# Nanobody mutants against a Burkholderia DNA-binding protein

The target is a DNA-binding protein from Burkholderia, possibly a single domain of it: MCAMAYAEFQQELKKAQLTAREFARLIKMNESSITNYSSKGTVPSHLAVIAKLIGTMAAHEIDFRRVIRQMRIEPKRPRGGGTFPAVEKTRSETTRDDES

The starting nanobody, numbered sequentially rather than by an antibody scheme: QVQLVESGGGVVQPGRSLRLSCAASGFYYNIVYVGWYRQAPGKQRELVASIRIFIDEINYADSVKGRFTISRDNSKNTMYLQMNSLKPEDTAVYYCATRGWEEDGLIEYWGQGTQVTVSS

Structure prediction before any mutation:
Amino acid sequence: MCAMAYAEFQQELKKAQLTAREFARLIKMNESSITNYSSKGTVPSHLAVIAKLIGTMAAHEIDFRRVIRQMRIEPKRPRGGGTFPAVEKTRSETTRDDES
Amino acid sequence: QVQLVESGGGVVQPGRSLRLSCAASGFYYNIVYVGWYRQAPGKQRELVASIRIFIDEINYADSVKGRFTISRDNSKNTMYLQMNSLKPEDTAVYYCATRGWEEDGLIEYWGQGTQVTVSS
């Protein structure tokens, strides 16, 4: 598996004015996964490719958000759904990935 | 917000040179495009020179190739347009513009313009 340094990943996202949290929301991945990669210092190759493509589109003034939304990506589902009582019981006021 | 201020315009004789400056303040980070435009009396605004910052793509209007040079300060706070061998047809108001991504899309900012007059 080819990995990208987390700092390089962040540089690609900056071209698009995206935080890592916003990136995760855009491609419908779990935000906690991004936190894990930050701690590791690298991102896996499939995320590296996506970030590079988004950064490249942003640099060429191509509306990457529109392109990605047109793909109708299914959101990632919570792990262990239904068997872990703490998952769906809380109507948390958490601003998921709504923080700007 | 990006705030853009042009300077360096004036009245010069044909064949002379001017250097225009565009100072960006407030929010210069994450700009992907900078450009110089001009509008002569009774004419439409036209692109003069531009840079796509992250891919180092520089474009010039045919009418200014070889005479004008767009450049940026290493600090990236200021963009320049070096105008050599000026002609009367270069007389116009010159505007600096930038584009950058914000949460609602690609946003364009304009400066107020600076007058360049080339006459005997």
């Amino acid at each position: 598996m080819c990995a990208m340094a987390y700092a390089e990943f962040q540089q690609e996202l900056k071209k698009a004015q995206l935080t890592a949290r916003e990136f995760a929301r855009l491609i419908k991945m779990n935000e906690s996964s991004i936190t894990n990669y930050s701690s590791k210092g690298t991102v896996p190759s499939h995320l590296a490719v996506i970030a590079k493509l988004i950064g490249t589109m942003a640099a060429h003034e191509i509306d990457f958000r529109r392109v990605i939304r047109q793909m109708r990506i299914e959101p990632k589902r919570p792990r262990g759904g239904g068997t872990f009582p703490a998952v769906e019981k809380t109507r948390s006021e958490t601003t998921r990935d709504d923080e700007s | 917000q990006v705030q853009l201020v042009e300077s360096g315009g004036g009245v010069v004789q044909p064949g002379r040179s001017l250097r225009l400056s565009c100072a960006a303040s407030g929010f210069y980070y994450n700009i992907v495009y900078v450009g110089w435009y001009r509008q002569a009396p009774g004419k439409q605004r036209e692109l003069v020179a531009s840079i796509r910052i992250f891919i180092d793509e520089i474009n010039y209007a045919d009418s200014v190739k070889g005479r004008f040079t767009i450049s940026r300060d290493n600090s990236k706070n200021t963009m320049y347009l070096q105008m050599n061998s000026l002609k009367p047809e270069d007389t116009a108001v010159y505007y600096c513009a930038t584009r950058g991504w914000e949460e609602d899309g690609l946003i364009e900012y304009w400066g107020q313009g600076t007058q360049v007059t080339v006459s005997s």

All structures and binding effects here are computed, not measured, and may be mistaken.

## Y to F at position 29 and E to T at position 102

The nanobody's Y29, in CDR1, has no consistent contact with the target, while E102, in CDR3, grazes target R65. In terms of predicted binding, this pair of mutations is an improvement over the start, and the mutant becomes the parent sequence.

F29 brushes target Q17, and T102 makes a backbone hydrogen bond to R65. The loop may sit better against R65, but the two mutations arrive together, so neither can take the credit alone.

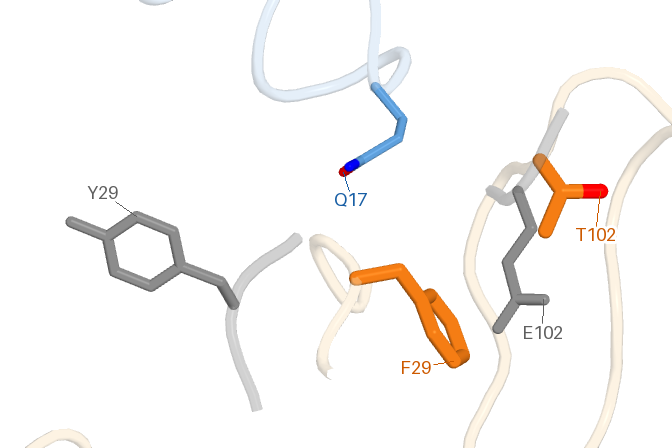
Y to F at position 29 and E to T at position 102, with old side chains gray, new ones orange and target Q17 blue. Only one of the repeated predictions is pictured each time, with dashes for its possible hydrogen bonds; the discussion ignores those that don't recur across predictions.

## F to S at position 29 and W to Y at position 101

F29 only skims target Q17. W101, in CDR3, nestles against target A16, A58, E61, I62, D63 and F64 and hydrogen bonds to the A58 backbone. The predicted outcome for engagement of the target is a large loss, so the parent stays.

No reliable bound structure emerges. Tyrosine probably cannot reproduce the broad surface and hydrogen bond geometry of the indole ring, though the serine may contribute too.

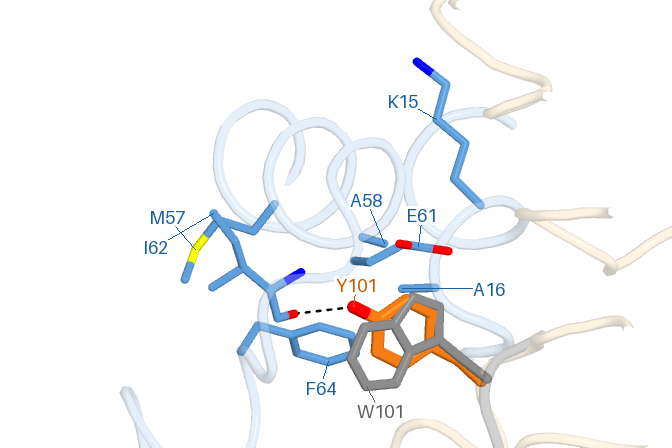
W to Y at position 101, with target residues including A16, A58, E61 and F64.

## F to Y at position 54

F54, in CDR2, lies against target K15. For the tyrosine mutant, modelled binding improves, and the mutation joins the parent sequence.

Y54 still rests on K15. An aromatic face suits the long hydrocarbon stem of lysine, and a hydroxyl may be comfortable near its charged tip, but no new contact explains the gain.

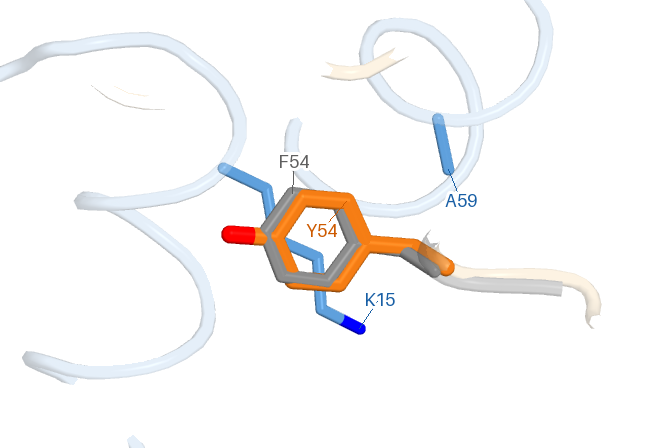
F to Y at position 54, beside target K15 and A59.

## R to Y at position 52

R52, in CDR2, leans on target H60, hydrogen bonds to its backbone and forms a salt bridge with target E61. For predicted binding, tyrosine is neither a gain nor a loss, and R52 is kept.

Y52 packs against E61, as the nanobody's R99 now does too. This packing may offset the lost polar interactions.

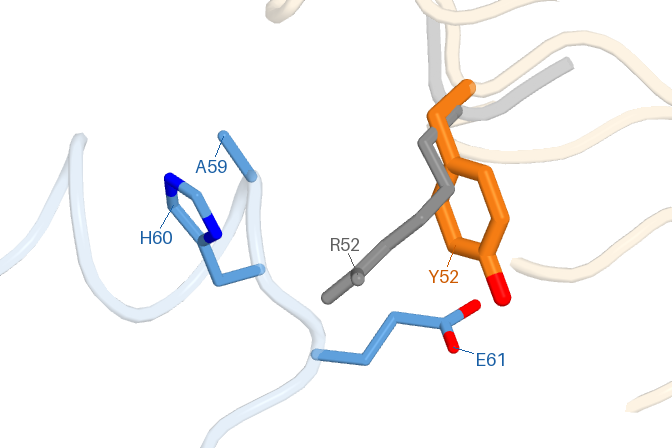
R to Y at position 52, with target A59, H60 and E61.

## I to V at position 31 and T to D at position 102

I31, in CDR1, has no lasting target contact, and T102 makes its backbone hydrogen bond to target R65. The computed outcome for engagement is essentially no change, and neither mutation is adopted.

The binding pose shifts, and the nanobody's V32 meets target A59. V31 still has no regular partner, while D102 keeps the R65 bond, plausibly because a main-chain interaction needs no particular side chain.

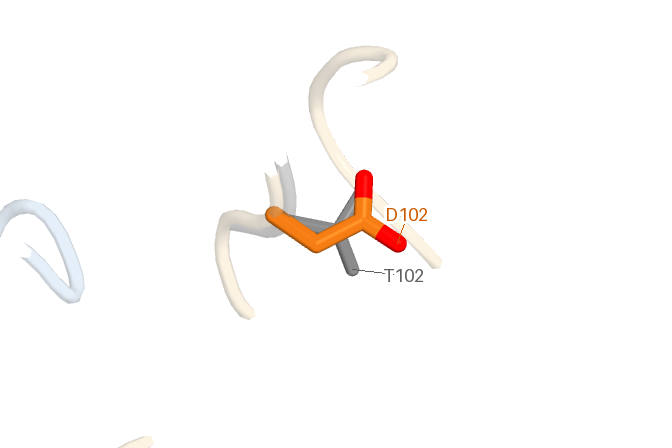
T to D at position 102, with no target residue near enough to draw.

## E to D at position 103

E103, in CDR3, makes only glancing contact with target R65. For the shorter aspartate, binding is predicted to persist about unchanged, so E103 stays.

D103 forms a salt bridge with R65 but also sits near the negative charge of target E22. Attraction and repulsion may cancel, which is why it pays to check the neighbors of any new salt bridge.

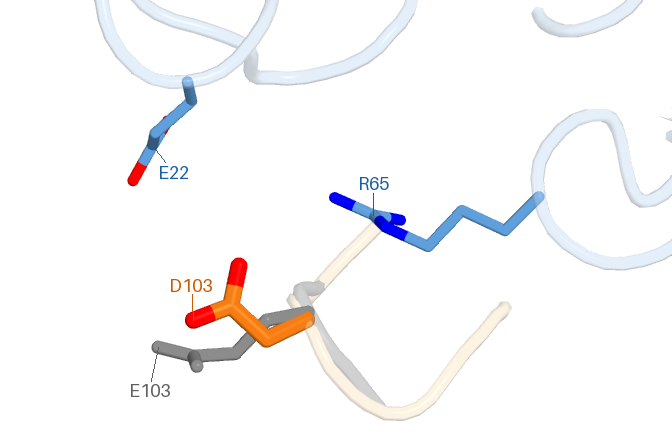
E to D at position 103, with target E22 and R65.

## W to F at position 101

W101 spans target A16, A58 and E61 through F64, with a hydrogen bond to the A58 backbone. In terms of predicted binding, phenylalanine is a step backward from the parent sequence and is dropped.

F101 keeps A58, E61, I62 and F64 but loses A16, D63 and the hydrogen bond. Its ring is smaller and has no NH donor, so both reduced coverage and the missing bond are likely costs.

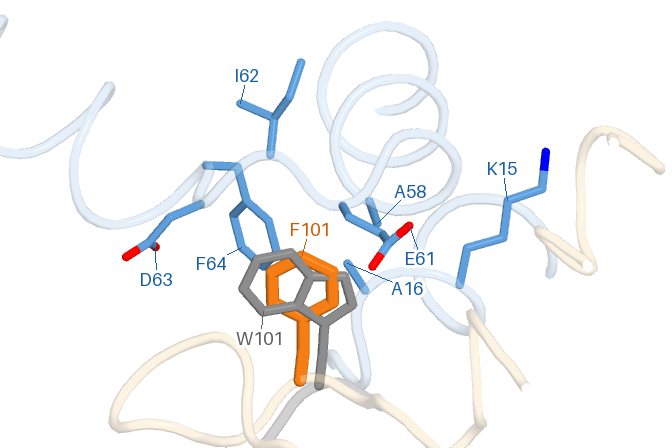
W to F at position 101, among target residues including A16, A58, D63 and F64.

## W to R at position 101

The same tryptophan, seated between target A16 and the stretch from A58 to F64, now becomes arginine. The expected outcome for engagement is a large loss, and W101 remains.

The mutant cannot be placed on the target with confidence. Although target E61 and D63 are acidic, a flexible, charged side chain is probably a poor substitute for a broad ring against alanine, isoleucine and phenylalanine.

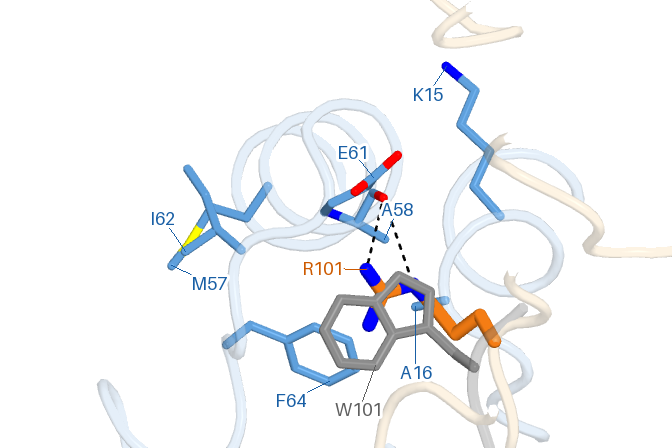
W to R at position 101, with target residues including A16, A58, E61 and I62.

## T to D at position 102

Here T102, with its backbone hydrogen bond to target R65, changes alone. For this mutant, modelled binding holds roughly level, and the parent keeps threonine.

D102 preserves the bond, and the nanobody's Y28 gains a backbone hydrogen bond to target Q17. The added negative charge forms no salt bridge with R65, which fits a position that works mainly through its backbone.

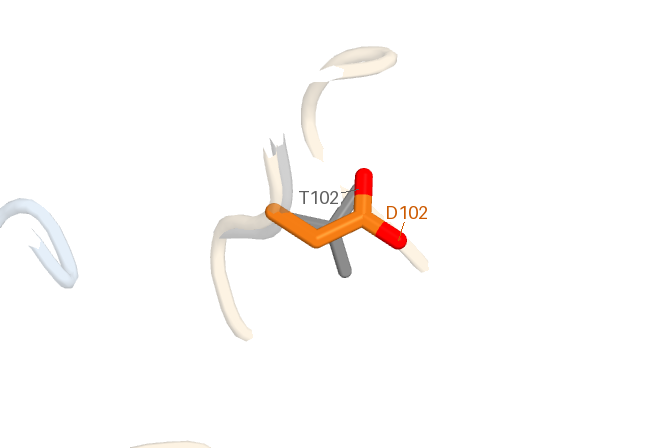
T to D at position 102, with no target residue within drawing range.

## F to A at position 29 and E to R at position 103

Both residues are peripheral, with F29 brushing target Q17 and E103 brushing target R65. In predicted binding, the pair is neither a gain nor a loss relative to the parent sequence, and it is not kept.

A29 still grazes Q17, and R103 lightly touches target E22 and R65. Tolerance of both a lost ring and a reversed charge suggests that these side chains carry little load, although opposing effects could cancel.

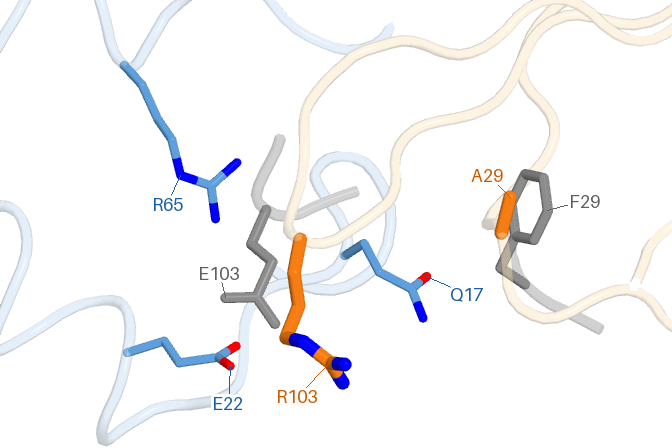
F to A at position 29 and E to R at position 103, with target Q17, E22 and R65.

## Y to R at position 54

Y54 rests its ring on target K15. The predicted result of arginine here is a large loss of engagement, so tyrosine stays.

There is no dependable pose to inspect. A reasonable inference is that the mutation both removes aromatic packing and puts a positive charge beside a positively charged lysine.

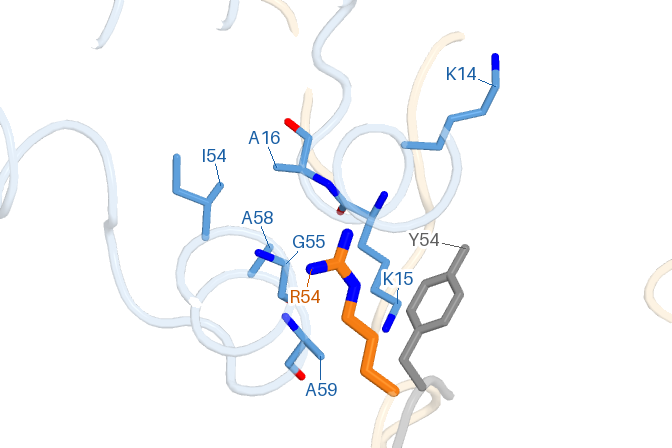
Y to R at position 54, overlaid on the parent's pose, with target residues including K14, K15 and A16.

## R to Q at position 52 and T to Q at position 102

R52 engages target H60 and E61, while T102 bonds through its backbone to target R65. For the double glutamine mutant, binding is expected to stay about the same, and the parent is unchanged.

Q52 gives up H60 and replaces the E61 salt bridge with a hydrogen bond, and Q102 retains the R65 bond. Position 52 apparently does not need a positive charge.

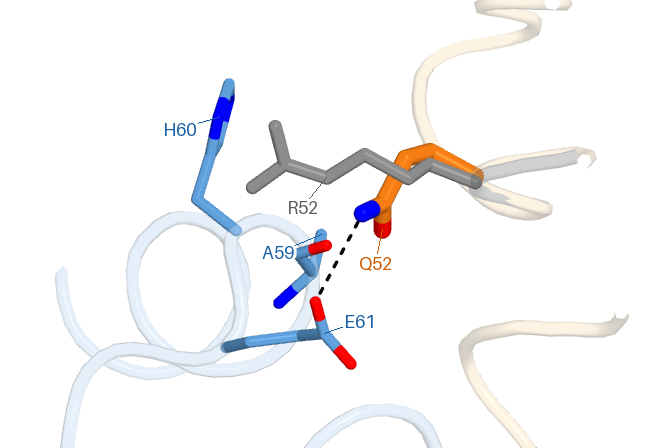
R to Q at position 52, near target A59, H60 and E61.

## I to N at position 55

I55, in CDR2, packs against target H60. In terms of computed binding, asparagine is a long step backward from the parent sequence and is discarded.

No convincing bound arrangement is found. Asparagine is close to isoleucine in size but polar, so the likely problem is the loss of a hydrophobic surface against the histidine ring.

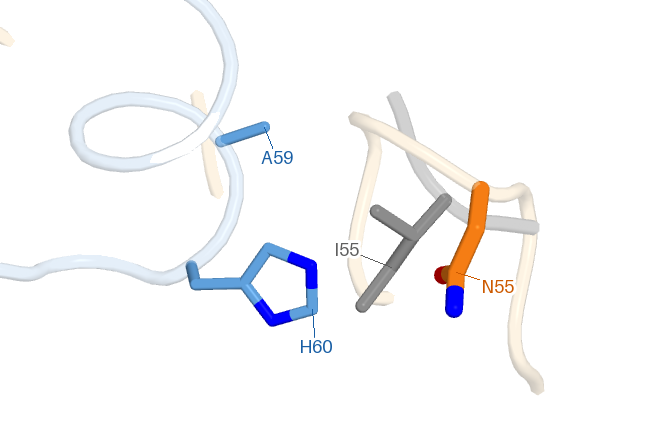
I to N at position 55, overlaid on the parent's pose, with target A59 and H60.

## Y to F at position 33 and W to F at position 101

Y33, in CDR1, just reaches target E61, and W101 covers the patch around target A58. The modelled outcome for engagement is a large loss, and neither mutation is kept.

F33 packs against E61, while F101 again loses target A16, D63 and the A58 hydrogen bond. The drop is larger than with F101 alone, which suggests that removing the Y33 hydroxyl adds a cost in this background. The contacts do not show why.

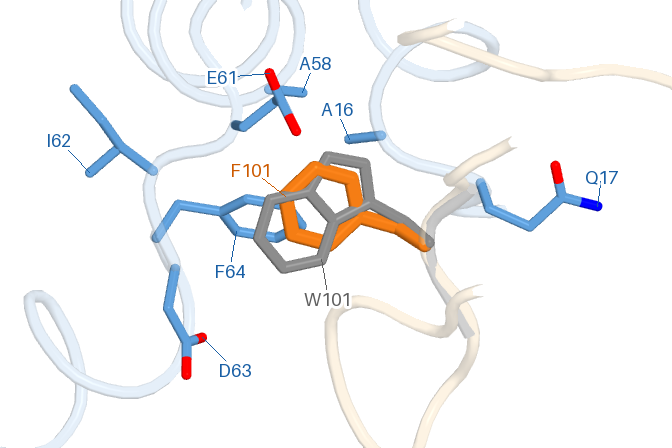
W to F at position 101, with target residues including A16, Q17, A58 and E61.

## R to H at position 52 and W to H at position 101

R52 contacts target H60 and E61, and W101 combines wide packing with its bond to the target A58 backbone. For this mutant, predicted binding deteriorates sharply, so the parent stands.

H52 packs against and hydrogen bonds to E61 but leaves H60. H101 keeps the A58 bond and touches target A58, E61 and F64, losing A16, I62 and D63. The hydrogen bond seems insufficient without the larger ring, though H52 may share the blame.

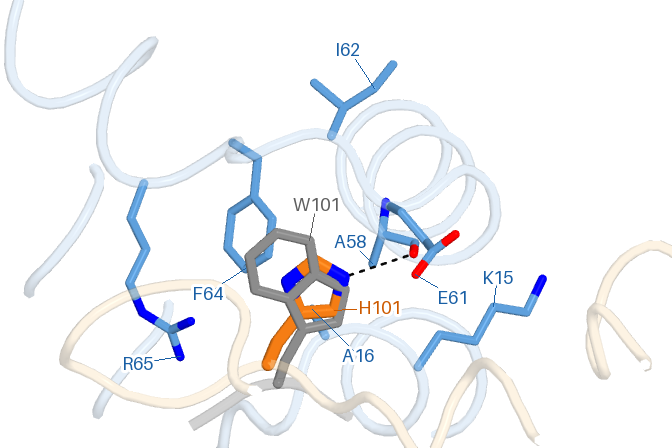
W to H at position 101, with target residues including A58, E61 and F64.

## N to P at position 30 and Y to A at position 54

N30, in CDR1, lies against target K14 and hydrogen bonds to its backbone and to target Q17. Y54 covers target K15. In predicted binding, the pair falls far behind the parent sequence and is set aside.

The complex has no trustworthy pose. Proline lacks both the side-chain amide and the backbone NH, and it constrains the loop, while alanine removes the ring from K15. Either could account for the loss.

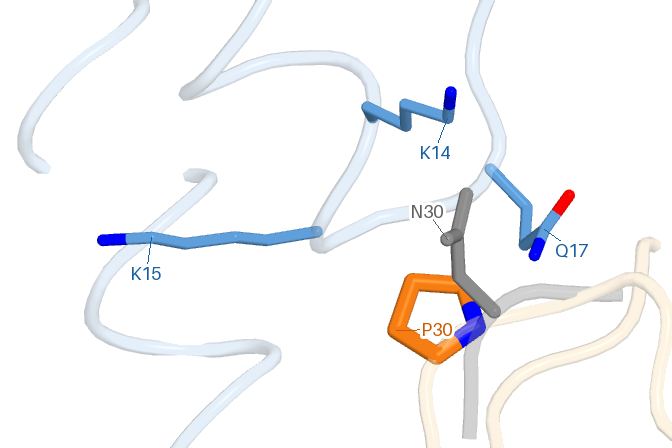
N to P at position 30, with target K14, K15 and Q17.

## R to N at position 99 and T to N at position 102

R99, in CDR3, forms a salt bridge with target E61, and T102 has its backbone bond to target R65. The computed outcome for engagement is a loss, so both parent residues stay.

N99 hydrogen bonds to E61, N102 keeps the R65 bond, and the nanobody's F29 settles against target Q17. Since position 102 tolerates other polar residues, the missing salt bridge is the likelier cause, although it is not tested alone.

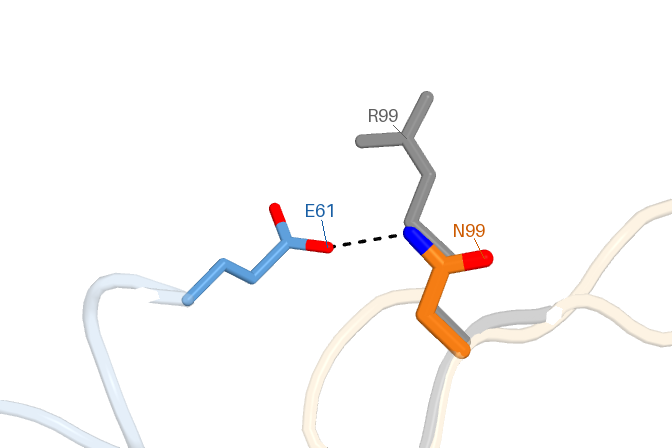
R to N at position 99, with target E61.

## I to A at position 31 and I to S at position 107

Neither I31 in CDR1 nor I107 in CDR3 touches the target consistently. For this mutant, binding is predicted to improve, and both mutations enter the parent sequence.

A31 and S107 make no stable target contacts either, so direct interactions do not explain the gain. Smaller side chains might let the loops settle differently, but that is conjecture, and the two effects cannot be separated.

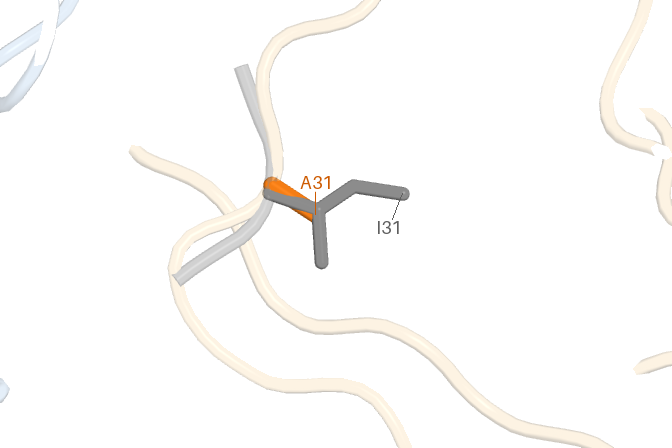
I to A at position 31, with no target residue close enough to show.

## R to Y at position 52 alongside A31 and S107

In the updated parent, R52 rests on target H60 and hydrogen bonds to its backbone, without the earlier salt bridge to target E61. In terms of predicted binding, tyrosine is again neither a gain nor a loss, and R52 stays.

Y52 trades the H60 contacts for packing against E61, suggesting that either arrangement serves about equally well.

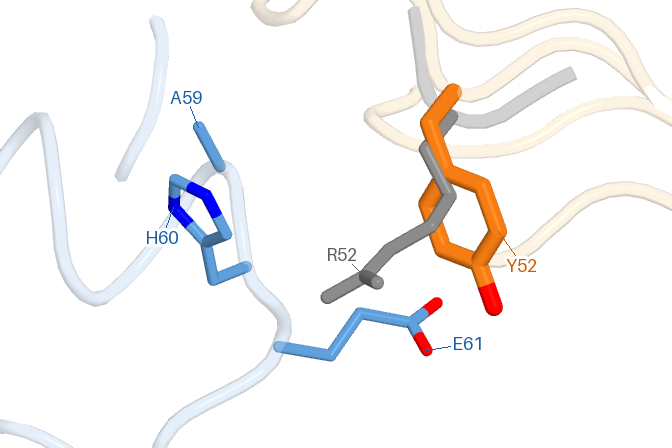
R to Y at position 52, next to target A59, H60 and E61.

## The resulting nanobody

The best design in the series: QVQLVESGGGVVQPGRSLRLSCAASGFYFNAVYVGWYRQAPGKQRELVASIRIYIDEINYADSVKGRFTISRDNSKNTMYLQMNSLKPEDTAVYYCATRGWTEDGLSEYWGQGTQVTVSS

It carries Y to F at position 29, I to A at position 31, F to Y at position 54, E to T at position 102 and I to S at position 107. Its predicted binding is far better than that of the start, with moderate confidence in the modelled interface.

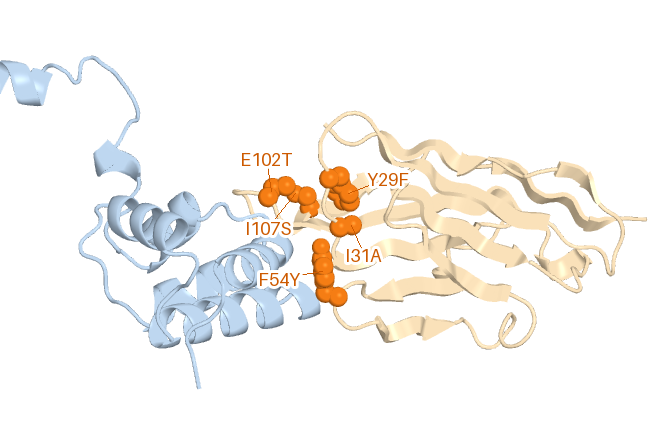
The whole final complex, with the target pale blue, the nanobody pale orange and side chains that differ from the start as orange spheres.

## What this target wants from a binder

The predictions favor a binder that covers two target segments, K14 to Q17 and A58 to R65. The clearest preference is for tryptophan at nanobody position 101, which touches both segments and hydrogen bonds to the A58 backbone. Every mutant with a smaller ring or arginine there is predicted to bind less well.

In CDR2, the predictions favor an aromatic residue at 54 against target K15, with tyrosine ahead of phenylalanine, and hydrophobic isoleucine at 55 against target H60. They also support keeping R99 paired with target E61, Y33 against the same glutamate and N30 at the target K14 backbone, though that evidence comes from double mutants. The nanobody's Y28 and L106 pack against target Q17 and E61, respectively, but are never varied.

There is more freedom at positions 52 and 103, and at 102, where several polar residues preserve the backbone bond to target R65. Small residues at 31 and 107 are favored as a pair. The changes to avoid, by these predictions, are shrinking W101, putting arginine at 54 or 101, introducing a polar amide at 55, and combining proline at 30 with alanine at 54.